Client: One arginine on my target, bacterial large ribosomal subunit protein bL17, meets all three helices of my 63-residue minibinder. What surrounds it?

Target: MRHLKTGRKLNRTASHRKALFRNLAASLLSHESIKTTNPKALELRRVADRLISLAKSNTPHAIRLAFAYLRDKAVVKKLFTDIGGRYAGVNGGYTRVLKIGPRKGDAAPMAIIELTQRKDQKEREQERKQQKEKKQKKAKQEKAV

Starting binder: DREFLEEMLEFFEGLDQLPTDDPEFQRTKREFLEIEGSEDEMSDEEFRATVKEIIAEIKEELQ

Consultant: That is R64, on a helical, positively charged surface. Binder F4, M8, F11, F12, F32 and I35 cover a nonpolar patch including target L51, I63, L65, F67, A68 and Y69, while binder glutamates pair with arginines and lysines. All structures and binding changes here are computed, with no measurement to confirm them. Each round mutates the best design so far, the reference.

Client: Is the binder improved by F12I/I35F?

Consultant: It appears not; predicted binding worsens. In the reference, F12 on helix 1 lies against target R64 and A68, and I35 on helix 2 against target I63, F67, K73 and V76. The variant has no reliable placement, and neither mutation can be blamed alone.

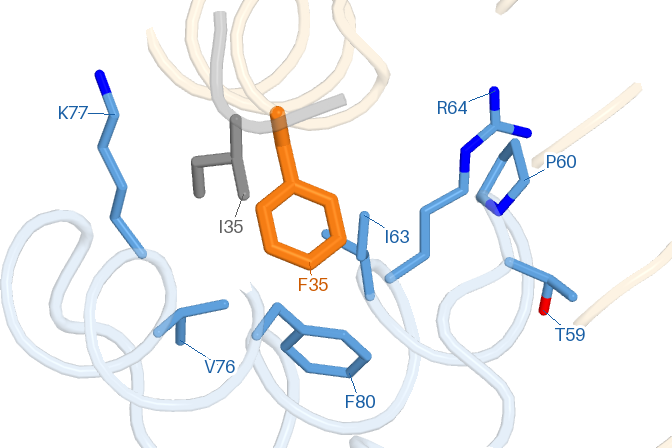
I35F overlaid on the earlier pose near target I63, V76 and F80, with the old side chain gray, the new orange and target residues blue. Each close-up shows one of several predicted models, with close polar atoms joined by dashes; the text goes by what most predictions agree on, which may be fewer bonds.

Client: Should F12I/T50G be considered a downgrade?

Consultant: Yes, a predicted downgrade, with no dependable pose. Binder T50 on helix 3 only grazes target R64, but glycine could destabilize that helix. Losing the ring at binder position 12 may also matter.

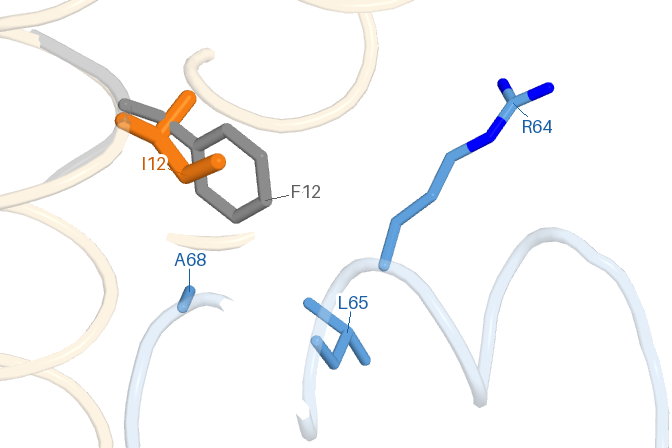
F12I overlaid on the earlier pose, beside target R64, L65 and A68.

Client: Does I54L weaken the interaction?

Consultant: No, the modelled interaction tightens greatly, and this becomes the reference. Both side chains rest against target R64 from helix 3, so the contacts don't explain the gain. Leucine branches farther from the backbone, which may suit the helix and the local fit better.

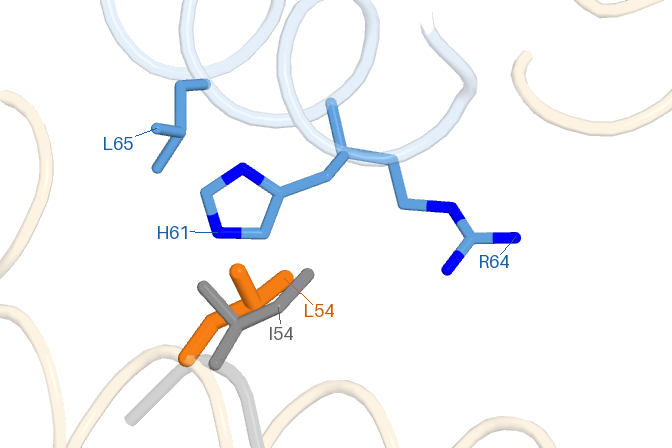
I54L beside target H61, R64 and L65.

Client: In the model, does F4G tighten or loosen the complex?

Consultant: It loosens it. F4 on helix 1 nestles against target R50, L51 and Y69; glycine keeps no lasting contact, and the binder shifts. The ring probably anchors this end of the helix.

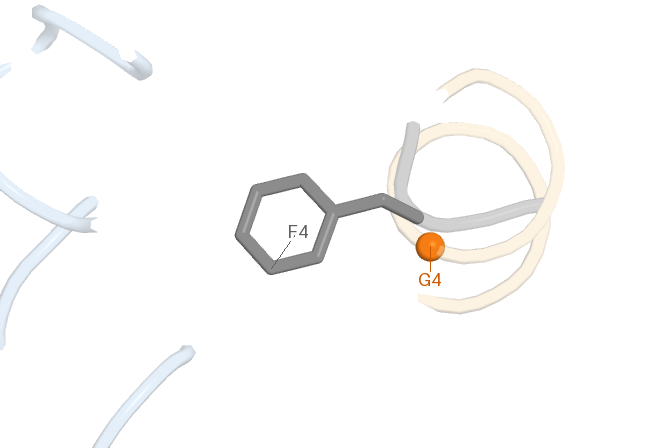
F4G, with the old binder overlaid on the new pose and no target residue near enough to draw.

Client: If E36K/L54M were the only difference from the reference, would binding stay the same?

Consultant: No, it is expected to decrease. On helix 2, lysine keeps E36's contact with target I63 but loses P60 and the R64 salt bridge. Binder M54 reaches target H61 and L65 as well as R64, in a shifted pose. Reversing a charge beside arginine is a plausible cause, though not isolated.

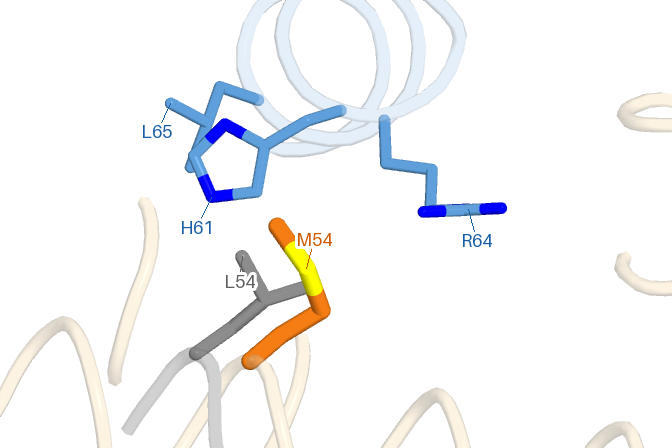
L54M beside target H61, R64 and L65.

Client: Does L54D improve the binder?

Consultant: It appears not; predicted binding worsens sharply, and no convincing pose emerges. Aspartate might seem a natural partner for target R64, but this position probably needs leucine's nonpolar bulk against the arginine's hydrocarbon stem.

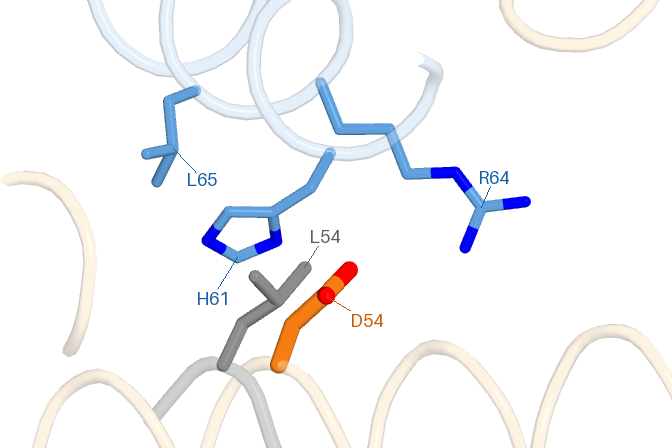
L54D with target H61, R64 and L65.

Client: Is I35W a downgrade from the reference?

Consultant: Yes, a large predicted downgrade. Isoleucine fits among target I63, F67, K73 and V76, whereas the tryptophan variant cannot be placed reliably. The double ring is probably too big for that space.

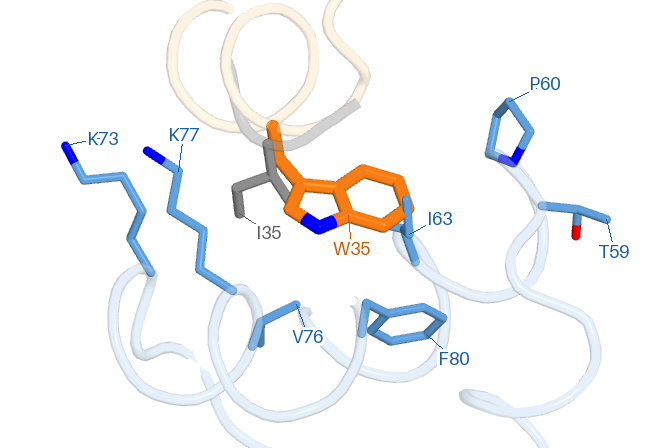
I35W overlaid on the earlier pose, near target I63, K73, V76 and F80.

Client: Does E7D/F32M weaken the interaction?

Consultant: No, the computed interaction tightens, and both mutations join the reference. On helix 1, D7 preserves E7's packing with target K18 and Y69, salt bridges to R22 and R71, and backbone hydrogen bond to R71. On helix 2, M32 keeps target F67 but leaves R64. The binder shifts, bringing its E31 against target K73. Better seating may be the reason, but neither mutation earns sole credit.

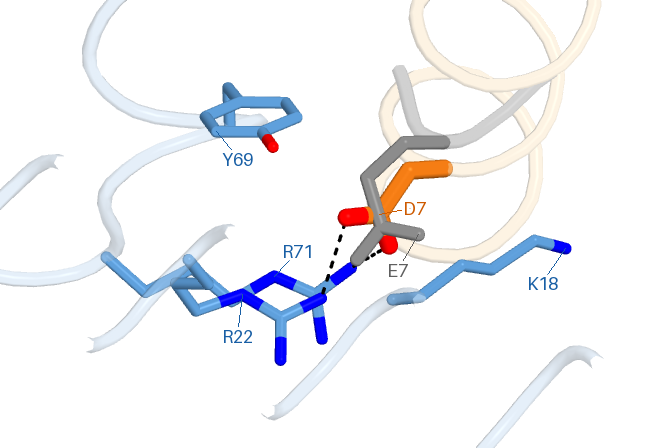
E7D among target K18, R22, Y69 and R71.

Client: Does E36Q/E57R tighten or loosen the modelled complex?

Consultant: It loosens it greatly. Binder Q36 offers target R64 a hydrogen bond in place of a salt bridge, and binder M8 loses target Y69. On helix 3, R57 retains E57's contacts with target H61. Both mutations make the binder less negative, which probably suits this basic surface poorly.

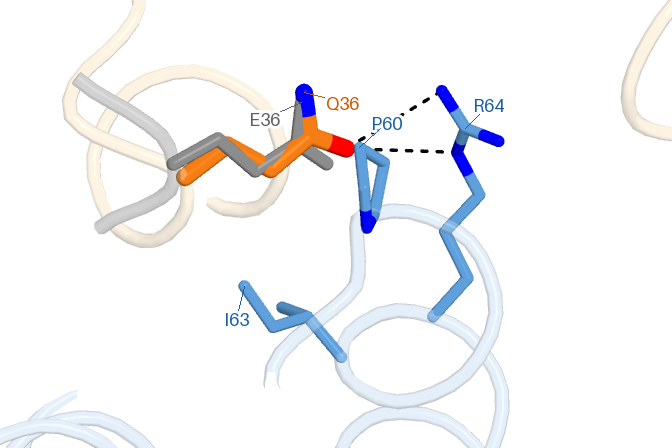
E36Q beside target P60, I63 and R64.

Client: With D7M as the only difference, would binding stay the same?

Consultant: No, it is predicted to decrease. Aspartate's salt bridges to target R22 and R71 vanish, methionine finds no stable partner, and the binder sits differently. A flexible, uncharged chain apparently offers nothing to replace them.

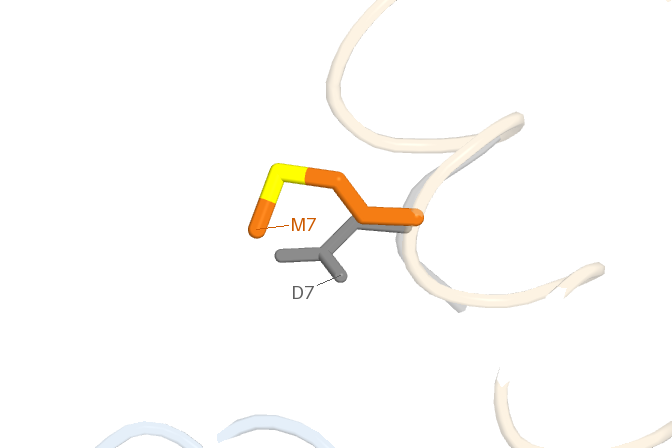
D7M, with the old binder overlaid on the new pose and no target residue within drawing range.

Client: Is the binder improved by L33I/E36D?

Consultant: It appears not; computed binding worsens. On helix 2, position 33 loses its faint touch on target R64. Binder D36 keeps the salt bridge to that arginine but no longer packs against it. Glutamate's extra reach may matter, though L33I could contribute.

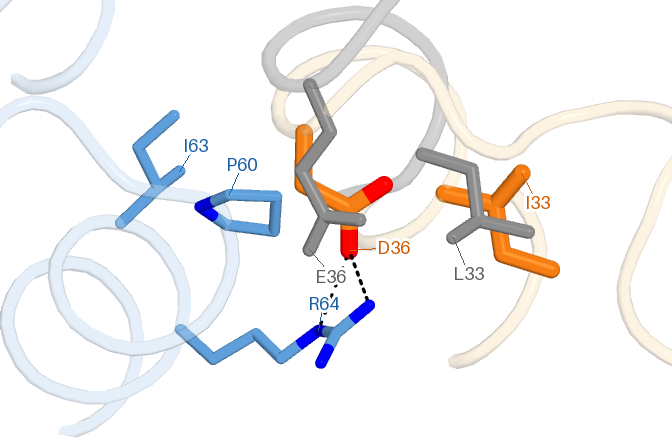
L33I/E36D near target P60, I63 and R64.

Client: Should I regard D7W/F12Q as a downgrade?

Consultant: Yes, a severe one in the predictions, without a trustworthy pose. The pair removes the charge facing target R22 and R71 and puts a polar amide where phenylalanine covered target A68. This round cannot separate those effects.

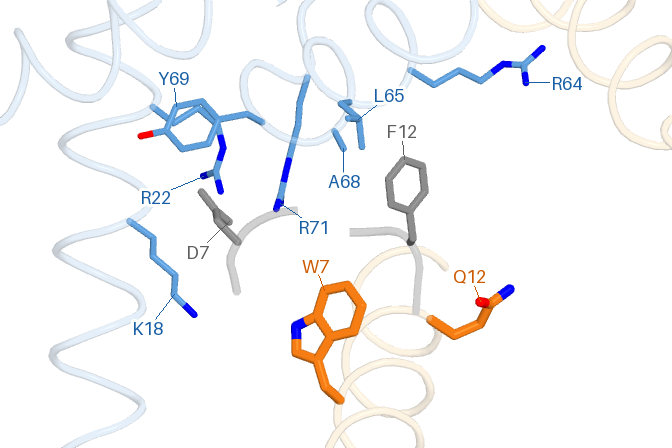
D7W/F12Q overlaid on the earlier pose, near target R22, R64, A68, Y69 and R71.

Client: Does D1E/E6P weaken the interaction?

Consultant: Yes, the modelled interaction weakens. Binder D1, in the opening loop, just brushes target R50, as binder E6 does target K18. Neither replacement holds a contact, and the pose changes. Proline lacks the backbone hydrogen that helices use, so it may distort helix 1.

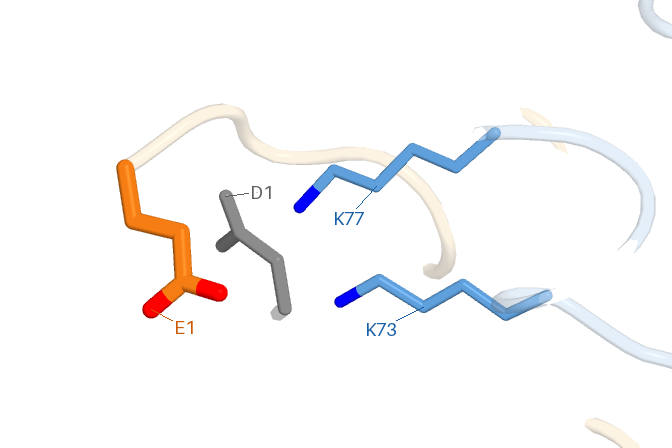
D1E near target K73 and K77, with the old binder overlaid on the new pose.

Client: In the model, does D7W/F12L tighten or loosen the complex?

Consultant: It tightens it, and both mutations enter the reference. Binder W7 gives up the salt bridges but spreads across target K18, A19, R22, Y69 and R71, keeping the backbone hydrogen bond to R71 and adding a bond to Y69's backbone. Binder L12 keeps target A68 and releases R64, while binder L54 and I58 gain target L65. Only position 12 differs from D7W/F12Q, so alongside W7, leucine is strongly favored over glutamine, presumably for being nonpolar.

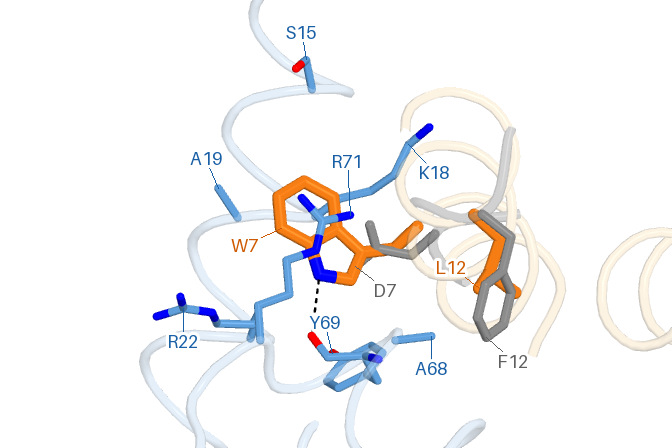
D7W/F12L with target K18, A19, R22, A68, Y69 and R71.

Client: If E10D/E57R were the only change, would binding stay the same?

Consultant: No, it is expected to fall. On helix 1, the shorter D10 loses E10's salt bridge to target K18 and merely skims R71. Binder R57 still hydrogen-bonds to target H61 and adds packing there, but brings positive charge to a positive surface. Either could be responsible.

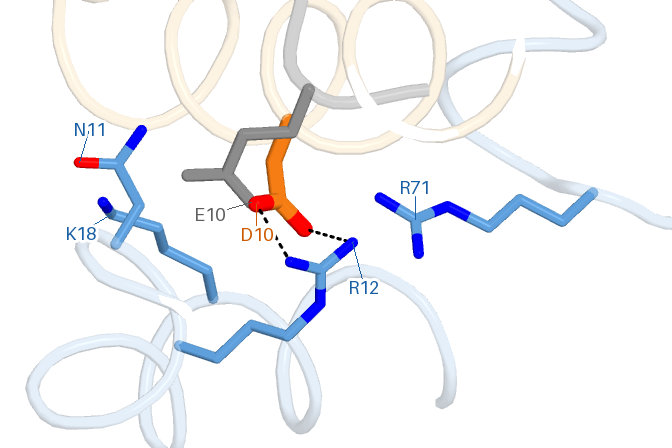
E10D near target N11, R12, K18 and R71.

Client: Does F4V/E34D improve the binder?

Consultant: It appears not; predicted binding is far worse, and the placement is uncertain. Binder F4 covers target V47, R50, L51 and Y69, while E34 on helix 2 pairs with target K73. Both replacements are shorter and may not reach as well.

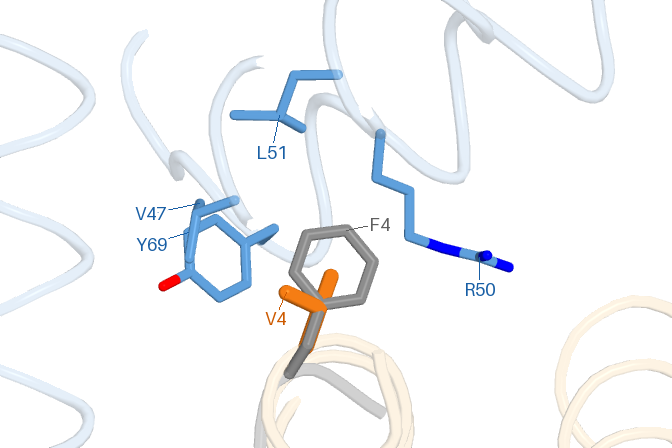
F4V beside target V47, R50, L51 and Y69.

Client: Would W7M/M32F count as a downgrade?

Consultant: Yes, a major predicted downgrade. Binder M7 sustains none of tryptophan's contacts. The pose shifts, with binder F32 against target A68 and Y69, whereas M32 met R64 and F67. Salt bridges from binder D1 and E3 to target R50 and R17 also disappear. The echo of D7M suggests position 7, without clearing M32F.

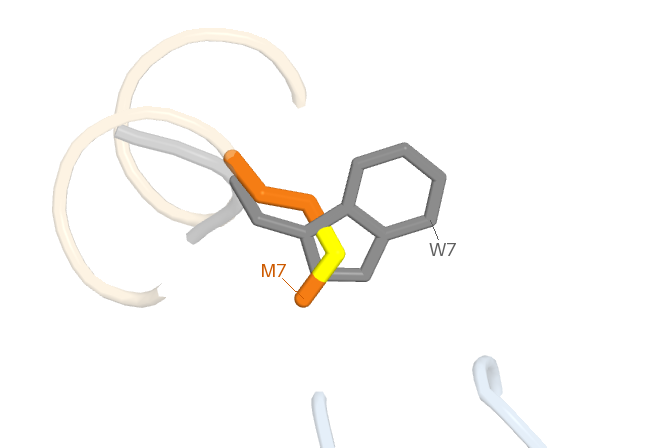
W7M, with the old binder overlaid on the new pose and no target residue close enough to show.

Client: Does F4V/E31L weaken the interaction?

Consultant: Yes, the computed interaction weakens greatly. Binder V4 retains target V47, R50 and Y69 but misses L51. On helix 2, L31 touches target F67 and K73 as E31 does, without the negative charge. Both rounds containing F4V fare badly, which points to the lost ring, though neither isolates it.

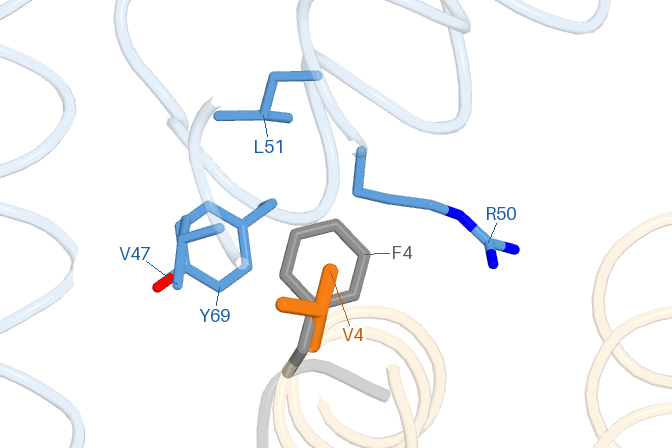
F4V among target V47, R50, L51 and Y69.

Client: Which design comes out best overall?

Consultant: The one carrying E7W/F12L/F32M/I54L relative to the start. It is predicted to bind far better, with a confidently modelled interface.

Final binder: DREFLEWMLEFLEGLDQLPTDDPEFQRTKREMLEIEGSEDEMSDEEFRATVKELIAEIKEELQ

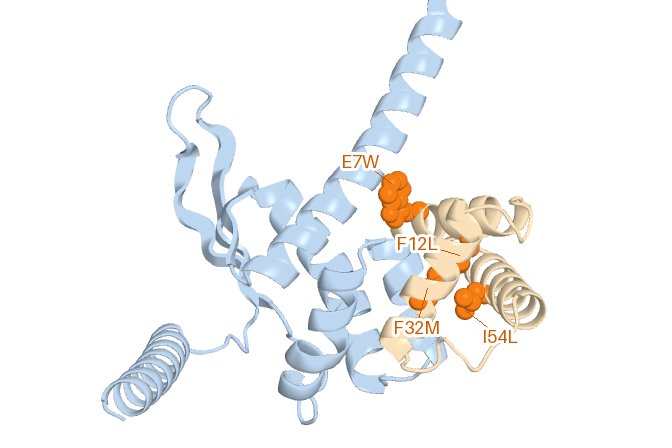
The whole final complex, with the target pale blue, the binder pale orange and side chains that differ from the start as orange spheres.

Client: So what does this target want from a binder?

Consultant: The predictions favor a closely fitted nonpolar center. On helix 1, that means F4 against target L51 and Y69, and W7 spanning target K18, R22, Y69 and R71, accompanied by L12 on target A68. An acid at binder position 7 offers an alternative through salt bridges. Helix 2 sets M32 and I35 against target F67, and helix 3 sets L54 against target R64, the clearest single gain. Binder M8 and F11 also pack here but are untested.

Around that center, the predictions favor glutamates: binder E10, E34 and E36 pair with target K18, K73 and R64, and binder E57 hydrogen-bonds to target H61. The evidence for these comes only from paired mutations.

In the binder, they disfavor glycine at 4, methionine at 7, glutamine at 12, tryptophan at 35 and aspartate at 54. Less certainly, they argue against valine at 4, shortened or neutralized glutamates, added positive charge, and helix-breaking residues within the helices.